# Editing a minibinder against a putative pre-16S rRNA nuclease

A glutamate sits on an exposed strand of the target, with a leucine and a tyrosine as its neighbors. The target is a putative pre-16S rRNA nuclease from Candidatus Andersenbacteria, possibly one domain of it, and the binder is an 88-residue miniprotein.

Target sequence: MSGVVALDIGNRYIGIATVDHSGKIPYRYATIDRKSEDALAALKKICDEEKISIIVAGVPFHVEDGSETDQTRKTREFIAQLKTVLPDILEYIEIDETLTSQEAKRLLGIEGAPIAEEHAEAARILLYEYLNQVI

Starting binder: DELARVRNAREFNRYLERVLREEGIEIEVRDDTLSFRVGRSSFNIGPKSEDTILMVMRTRGRAINRYFNIKVPKEESLERILRIVLSQ

Predicted complex (target, then binder):
């Protein structure tokens, strides 16, 4: 049985979402503060404990002809490091997160939530999109 | 089976090319990358490393990059790729 997590990888915070026991309902799992802990070690522990085989990551794509932004490059570099510590992940999926992250920030900002929780909500929204697009 | 003899991403991609052509898909090959369209989606599928296949799918104004680890296990990776492509 394949577990899945979605990641919203920010410069300071990484938002994490996963699915409930039904495999259908995404929820905010955690937020990693990269200034307070080793993000790779924390993600490895989470993925090992939750038996994750699929990682979905939001990546800000540059529109057109395949060019990358600096943020896209930074995100892919982190994913490359993650692959080193989690070599048995079946699939890594990069999805354009630009609108998802902005919507999460707007909704949580209206509700007064901390910035760290914006990243977890962005991850939850990303996972919701993945679940509705997977065959 | 031919799939059982596939040892790396480059061989996997060649096997995948034959399977997709048998499904009637017209494929352009450039630098080991398979380029084709199905429905309203375009695909580029190629080896990214010894054990990784990169699929870039562009559909409805979005791009989705999928990195498949073909060693864990390659049969599942093939099934997932075919399901994605043939469902378009």
């Amino acid at each position: 049985m394949s577990g899945v997590v979605a990641l919203d990888i920010g410069n300071r915070y990484i938002g994490i979402a996963t699915v409930d026991h039904s495999g259908k309902i995404p929820y905010r799992y955690a937020t990693i503060d990269r200034k307070s802990e080793d993000a790779l070690a924390a993600l490895k522990k989470i993925c090992d404990e939750e038996k994750i085989s699929i990682i979905v990551a939001g990546v800000p794509f540059h529109v057109e002809d395949g060019s990358e932004t600096d943020q896209t490059r930074k995100t892919r570099e982190f994913i490359a490091q993650l692959k080193t510590v989690l070599p048995d992940i079946l699939e890594y999926i990069e999805i354009d997160e630009t609108l998802t992250s902005q919507e999460a920030k707007r909704l949580l900002g209206i509700e007064g939530a901390p910035i760290a929780e914006e990243h977890a909500e962005a991850a939850r929204i990303l996972l919701y999109e993945y679940l509705n697009q997977v065959i | 089976d031919e799939l059982a003899r596939v040892r790396n991403a480059r061989e996997f991609n060649r096997y995948l090319e034959r399977v997709l052509r048998e499904e009637g898909i017209e494929i352009e090959v450039r630098d080991d990358t398979l380029s084709f369209r199905v429905g309203r989606s375009s695909f580029n599928i190629g080896p990214k490393s010894e054990d990784t296949i990169l699929m870039v799918m562009r559909t409805r104004g979005r791009a989705i990059n999928r990195y498949f680890n073909i060693k864990v296990p390659k049969e599942e990776s093939l099934e997932r790729i075919l399901r994605i492509v043939l469902s378009q």

All structures and binding effects here are computed predictions, not measurements.

The binder's fifth strand initially pairs with the target's strand around Glu91, while its second helix contacts target Leu90 and Glu91. Each round edits the parent sequence, the best binder so far, and only a variant that scores above it takes its place.

## Round 1: N69H

What happens when histidine replaces asparagine on the binder's fifth strand?

Prediction: N69H scores below the parent sequence. Binder Asn69 hydrogen-bonds to the backbone of target Pro87 and pairs with Leu90. The variant has no reliable docked pose, perhaps because a ring cannot reproduce the compact amide's geometry.

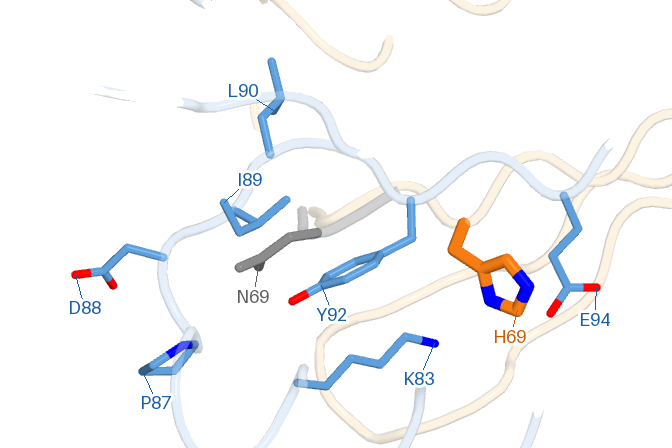
N69H is overlaid on the parent's pose near target Pro87 and Leu90, with the old side chain gray, the new one orange and target residues blue. Only one of the repeated predictions is pictured each time, with dashes for its possible hydrogen bonds; the text follows the consensus of the predictions, so the two can differ.

## Round 2: R66S

How does serine compare with arginine on the same strand?

Prediction: R66S scores above the parent sequence and replaces it. Arg66 forms a salt bridge with target Glu91 and rests against Ile93, whereas serine hydrogen-bonds to Glu91 and nestles against it. Binder Ala63 loses target Phe61, and binder Tyr67 loses a hydrogen bond to Glu94. Since binder Arg80 also pairs with Glu91, a small hydroxyl may fit better than a second arginine.

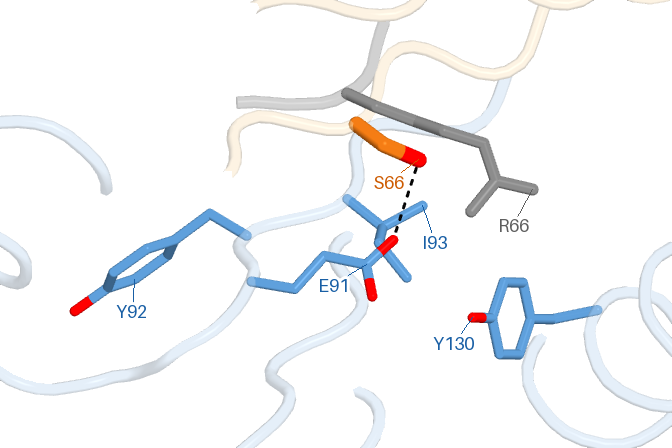
R66S is shown with target Glu91 and Ile93.

## Round 3: M57F, A63G, R80K

What follows from editing two strands and the second helix together?

Prediction: M57F, A63G and R80K score far below the parent sequence, with no dependable pose. Binder Met57 and Ala63 only graze the target, but Arg80 contacts target Ile54, Glu91 and Tyr130. Lysine may not span that network, and glycine may loosen the strand; the effects cannot be separated.

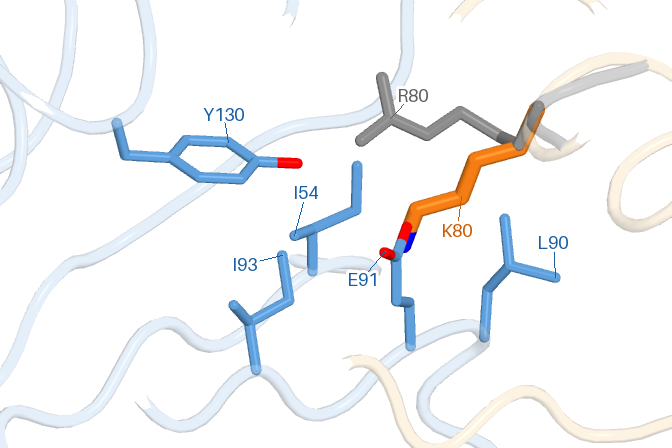
R80K is overlaid on the parent's pose near target Ile54, Glu91 and Tyr130.

## Round 4: A63T

What does threonine do near the start of the fifth strand?

Prediction: A63T scores about level with the parent sequence, which stays. Alanine only brushes the target, while threonine makes a backbone hydrogen bond with target Asp96. Binder Arg60 also reaches the backbone of target Asn132, yet these additions bring no clear gain.

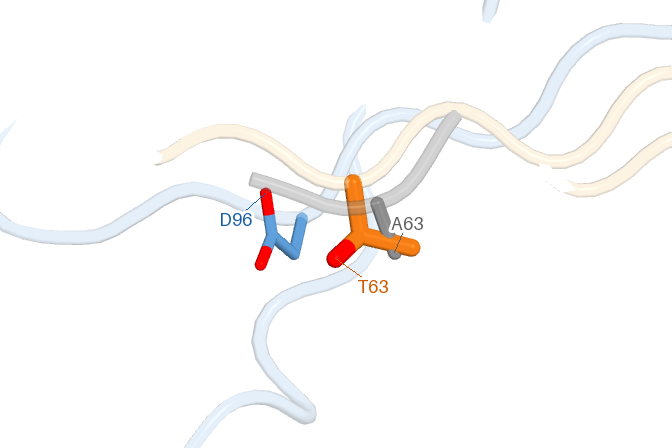
A63T is shown with target Asp96.

## Round 5: R60G, S66P, Y67D

How do a loop glycine and two mid-strand edits fare?

Prediction: Together, R60G, S66P and Y67D score far below the parent sequence, and docking becomes uncertain. Binder Arg60 has little contact to lose, but Ser66 bonds to target Glu91 and Tyr67 lies against target Tyr92 and Glu94. Proline can distort a strand and aspartate could repel Glu94, though neither is tested alone.

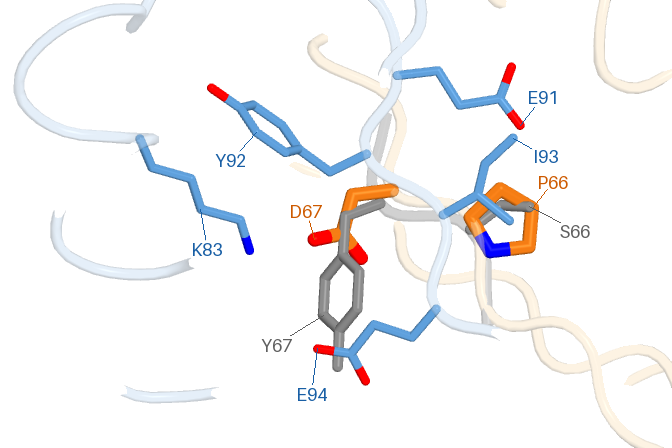
Y67D and S66P are overlaid on the parent's pose near target Glu91, Tyr92 and Glu94.

## Round 6: P73S

What about serine in the loop before the second helix?

Prediction: P73S scores far below the parent sequence and yields no trustworthy pose. Binder Pro73 only skims target Leu90, so contacts do not explain the drop. Its rigidity may help position the loop in this sequence.

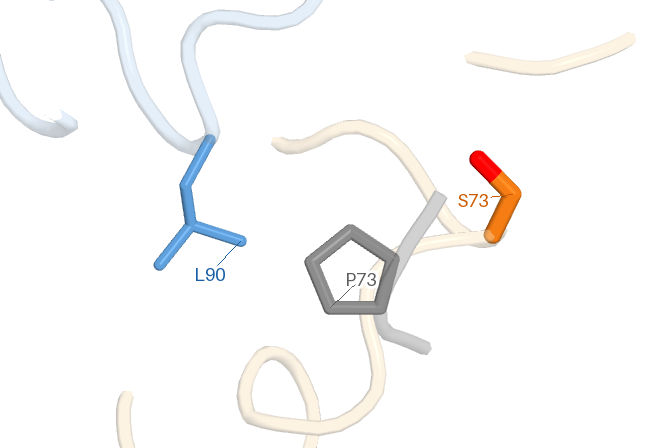
P73S is overlaid on the parent's pose near target Leu90.

## Round 7: N13V, A63T, N65K

How does threonine fare alongside a strand lysine and a first-helix valine?

Prediction: N13V, A63T and N65K score above the parent sequence, and all carry forward. Thr63 again pairs with target Asp96, and binder Val72 now meets target Leu90. Lys65 keeps the backbone bond to target Glu94 despite sitting near the like-charged Arg76, while position 13 makes no lasting contact. A63T alone is neutral, so the gain probably involves another edit or the combination.

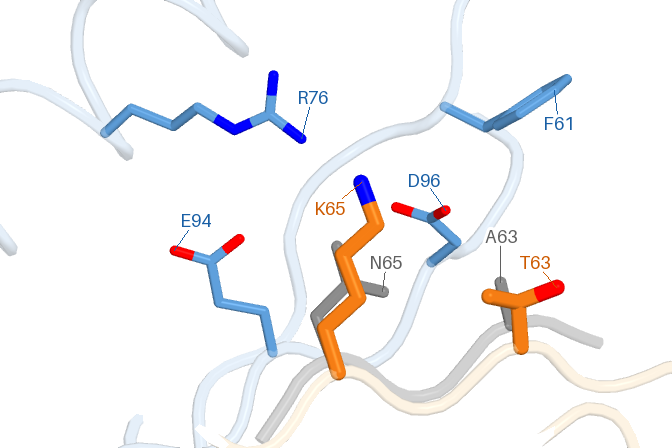
N65K and A63T are shown with target Arg76, Glu94 and Asp96.

## Round 8: T59I, R62I, T63V, R80E

What comes of three nonpolar strand residues and a charge reversal on the helix?

Prediction: The variant with T59I, R62I, T63V and R80E scores below the parent sequence. Ile59 keeps contact with target Gln133, and Ile62 joins it at the cost of the salt bridge to Glu129. Val63 trades pairing with target Asp96 for contact with Phe61, and Glu80 puts a negative charge beside target Glu91. Lost salt bridges plausibly outweigh new hydrogen bonds from binder Arg60 and Arg83, but no edit is isolated.

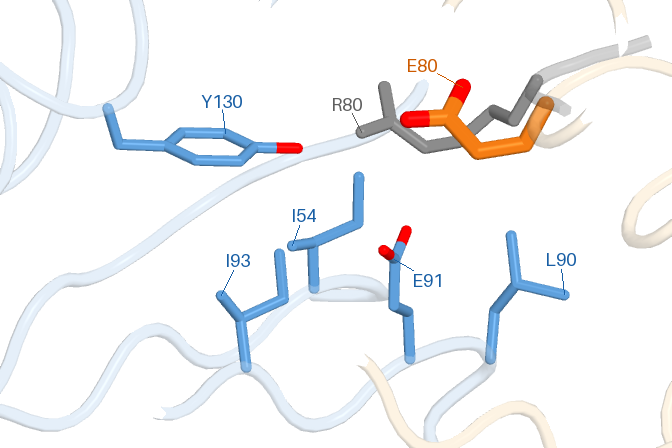
R80E is shown with target Ile54, Glu91 and Tyr130.

## Round 9: M57I, R60L, K65R, F68N

How does the binder respond to edits spread across two strands and their connecting loop?

Prediction: M57I, R60L, K65R and F68N score far below the parent sequence, leaving no convincing pose. Binder Met57 and Arg60 are marginal contacts, and arginine preserves the charge of Lys65. Removing the Phe68 ring from target Glu91 is one possible cause.

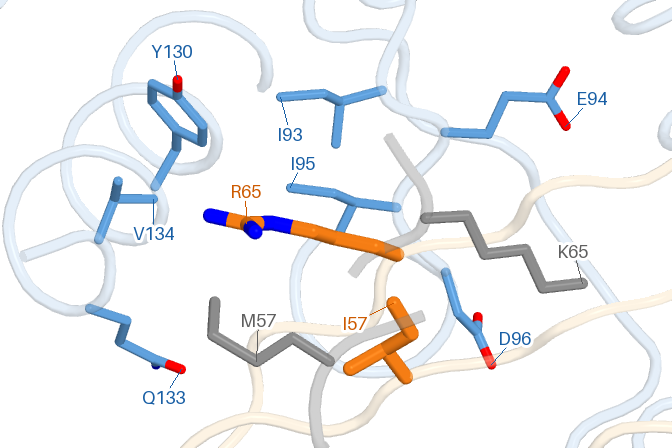
K65R and M57I are shown with target Glu94, Gln133 and Val134.

## Round 10: S42D, T63A, K65N

What if two original residues return, with an aspartate on the third strand?

Prediction: S42D, T63A and K65N score far below the parent sequence, without a settled pose. Binder Ser42 has no stable target contact, while Thr63 and Lys65 pair with target Asp96 and Glu94. Ala63 and Asn65 dock in earlier designs, so S42D or the retained Val13 may contribute, perhaps through the binder's fold.

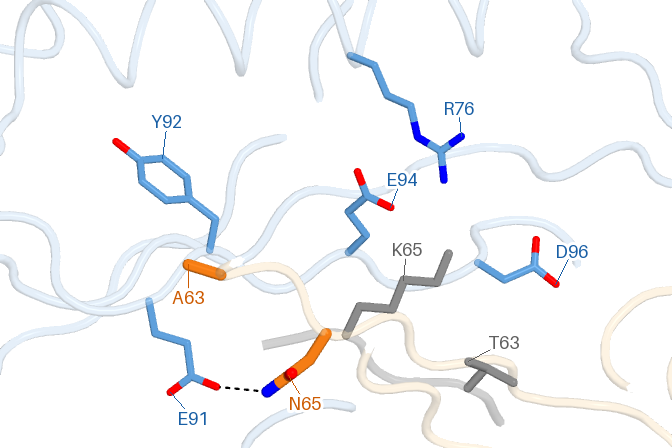
K65N and T63A are shown with target Arg76, Glu94 and Asp96.

## Round 11: F68H

Can histidine stand in for phenylalanine on the fifth strand?

Prediction: F68H scores far below the parent sequence. Binder Phe68 lies against target Glu91, and with histidine no reliable pose emerges. A smaller, more polar ring may support this patch, or the binder's own packing, less well.

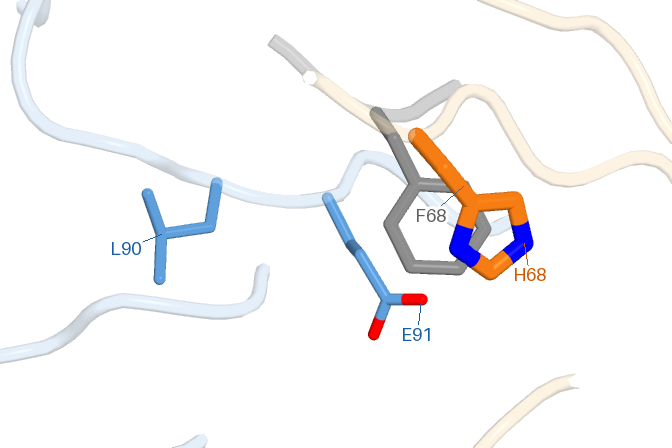
F68H is shown with target Leu90 and Glu91.

## Round 12: K65M

What does an uncharged side chain do near target Arg76?

Prediction: K65M scores below the parent sequence. Methionine keeps the backbone bond to target Glu94 and removes the like-charge pairing with Arg76. Lysine's charge may suit the nearby acidic Glu94 and Asp96, although no salt bridge appears.

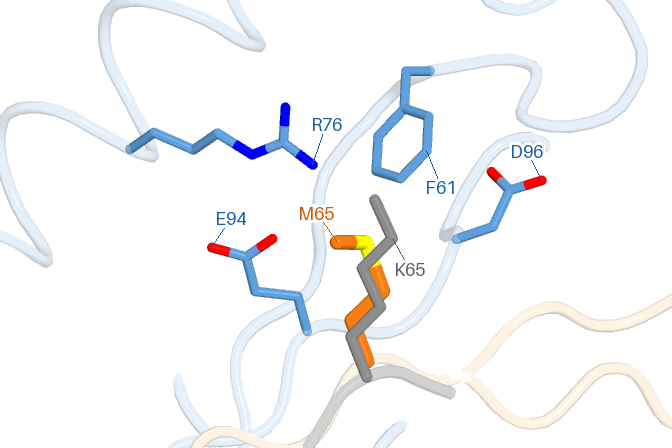
K65M is shown with target Arg76, Glu94 and Asp96.

## Round 13: F68N

How does asparagine at binder position 68 fare alone?

Prediction: F68N scores far below the parent sequence, with no credible pose to replace phenylalanine's contact with target Glu91. This edit could by itself account for round 9. Together with histidine, it suggests a need for a large nonpolar side chain.

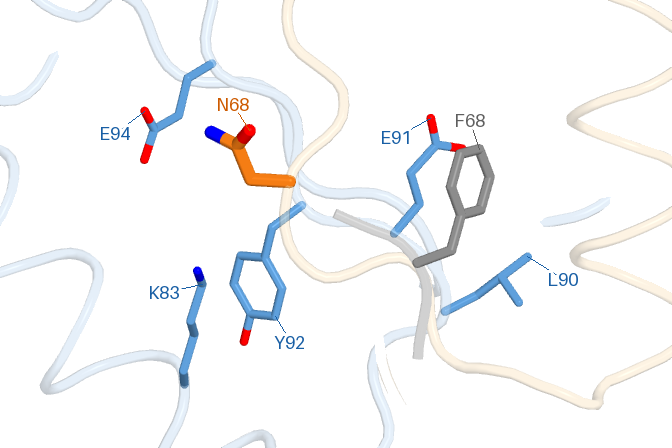
F68N is overlaid on the parent's pose near target Leu90 and Glu91.

## Round 14: Y67L, V72I, I84A

What happens when strand, loop and helix side chains are resized?

Prediction: Y67L, V72I and I84A score below the parent sequence. Leu67 keeps its backbone bond to target Tyr92 and reaches Lys83, but loses tyrosine's packing against Tyr92 and Glu94. Position 72 lets go of target Asp88 and Leu90, position 84 of Val134, and binder Ile64 of Tyr130. Any of these losses could contribute.

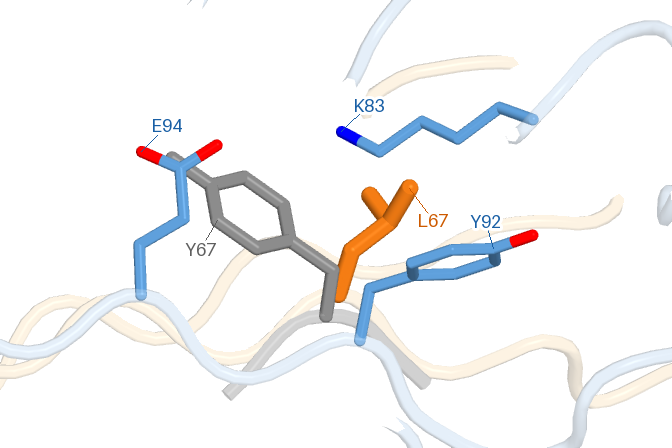
Y67L is shown with target Lys83, Tyr92 and Glu94.

## Round 15: P73V

How does valine compare with the loop proline?

Prediction: P73V scores below the parent sequence. Binder Pro73 now has no persistent target contact, and valine only grazes target Leu90. Loop shape seems a likelier explanation than contacts.

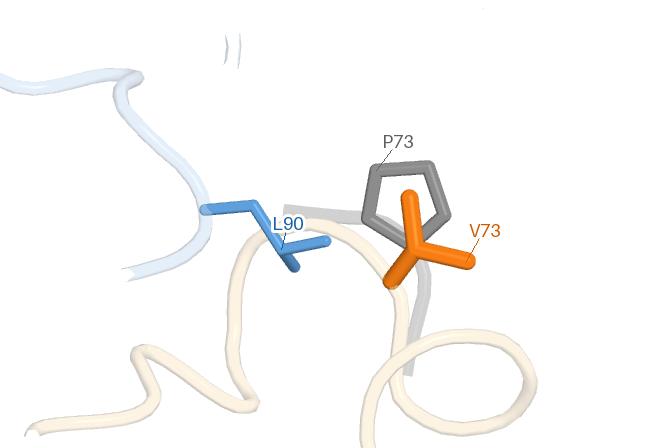
P73V is shown with target Leu90.

## Round 16: K65W

What does a large aromatic ring do at binder position 65?

Prediction: K65W scores below the parent sequence. Tryptophan keeps the backbone bond and spreads across target Phe61, Glu94 and Asp96, but binder Ile64 loses target Tyr130. As with methionine, losing the positive charge may matter, and added surface does not compensate.

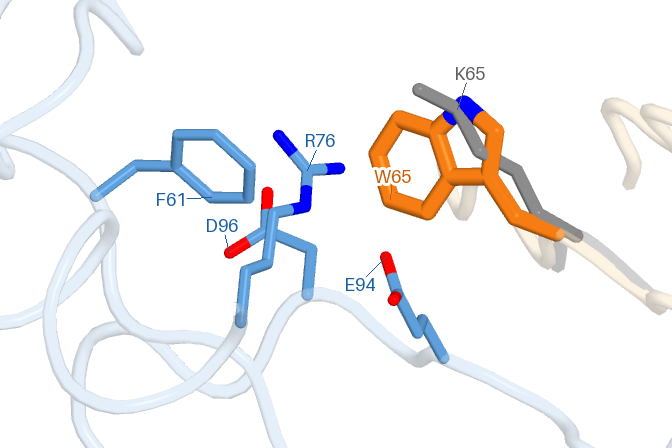
K65W is shown with target Phe61, Glu94 and Asp96.

## Round 17: E76L

How does leucine compare with glutamate on the second helix?

Prediction: E76L scores above the parent sequence and is kept. Both side chains rest against target Leu90. Leucine probably makes a better partner for that nonpolar residue, since it brings no charge to the contact.

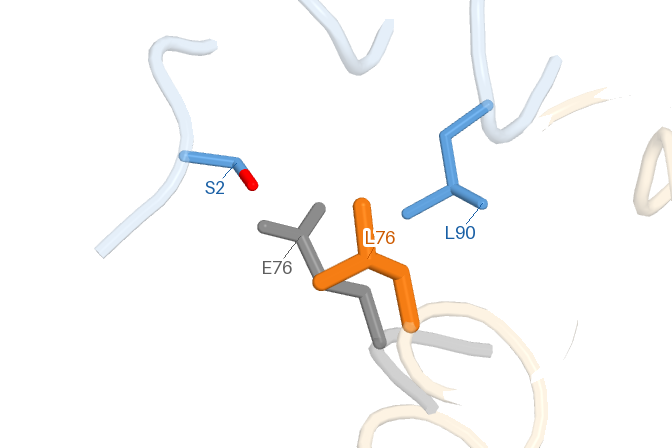
E76L is shown with target Ser2 and Leu90.

## Round 18: E22R, I25V, S35I, P73S

What happens when the loop serine accompanies three edits away from the interface?

Prediction: E22R, I25V, S35I and P73S score above the parent sequence and are all retained. Binder positions 22, 25 and 35 make no lasting target contact, and Ser73 only brushes target Leu90, so contacts do not explain the gain. The contrast with round 6 suggests that serine's effect depends on the surrounding sequence.

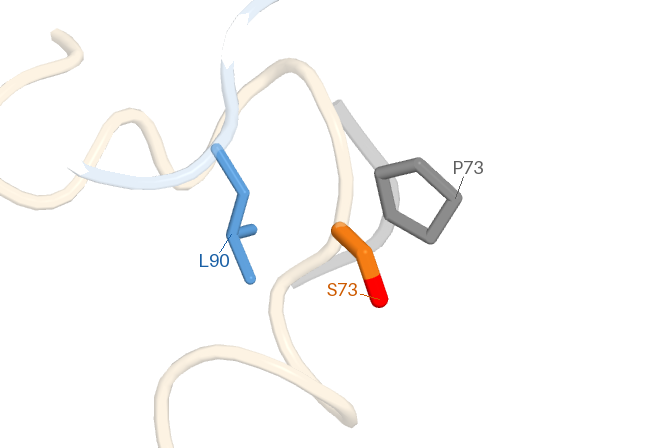
P73S is shown with target Leu90.

## What the target wants

The round 18 design is the best overall, scoring far above the start with a confidently predicted interface. It carries N13V, E22R, I25V, S35I, A63T, N65K, R66S, P73S and E76L.

Final binder: DELARVRNAREFVRYLERVLRREGVEIEVRDDTLIFRVGRSSFNIGPKSEDTILMVMRTRGRTIKSYFNIKVSKELSLERILRIVLSQ

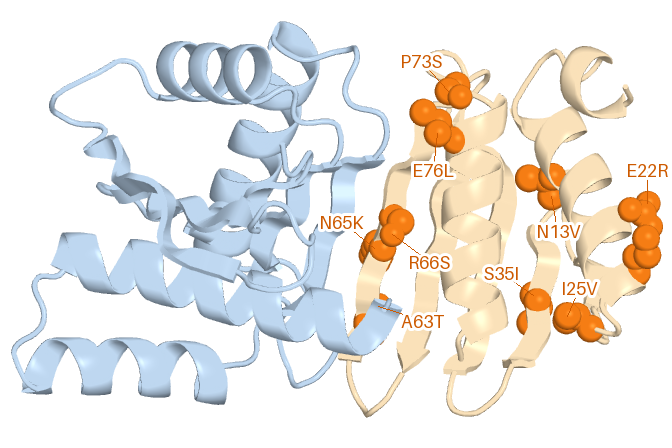
The final complex shows the target in pale blue, the binder in pale orange and side chains that differ from the start as orange spheres.

The predictions favor a binder strand whose positions 63, 65, 67 and 69 pair with the backbone of target Asp96, Glu94, Tyr92 and Leu90. Along it, they favor lysine at 65, a small hydroxyl at 66, phenylalanine at 68 and asparagine at 69.

Nonpolar packing surrounds this pairing. Binder Val72 and Leu76 cover target Leu90, Ile64 meets target Ile95 and Tyr130, and Ile84 meets target Val134. Binder Arg80 and Arg62 form salt bridges with target Glu91 and Glu129. These arginines, like Tyr67, look worth keeping, though they are only edited in groups.

The predictions disfavor polar replacements at binder position 68, histidine at 69 and bulky nonpolar residues at 65. With less certainty, they argue against proline within the pairing strand and acidic side chains facing the target's glutamates.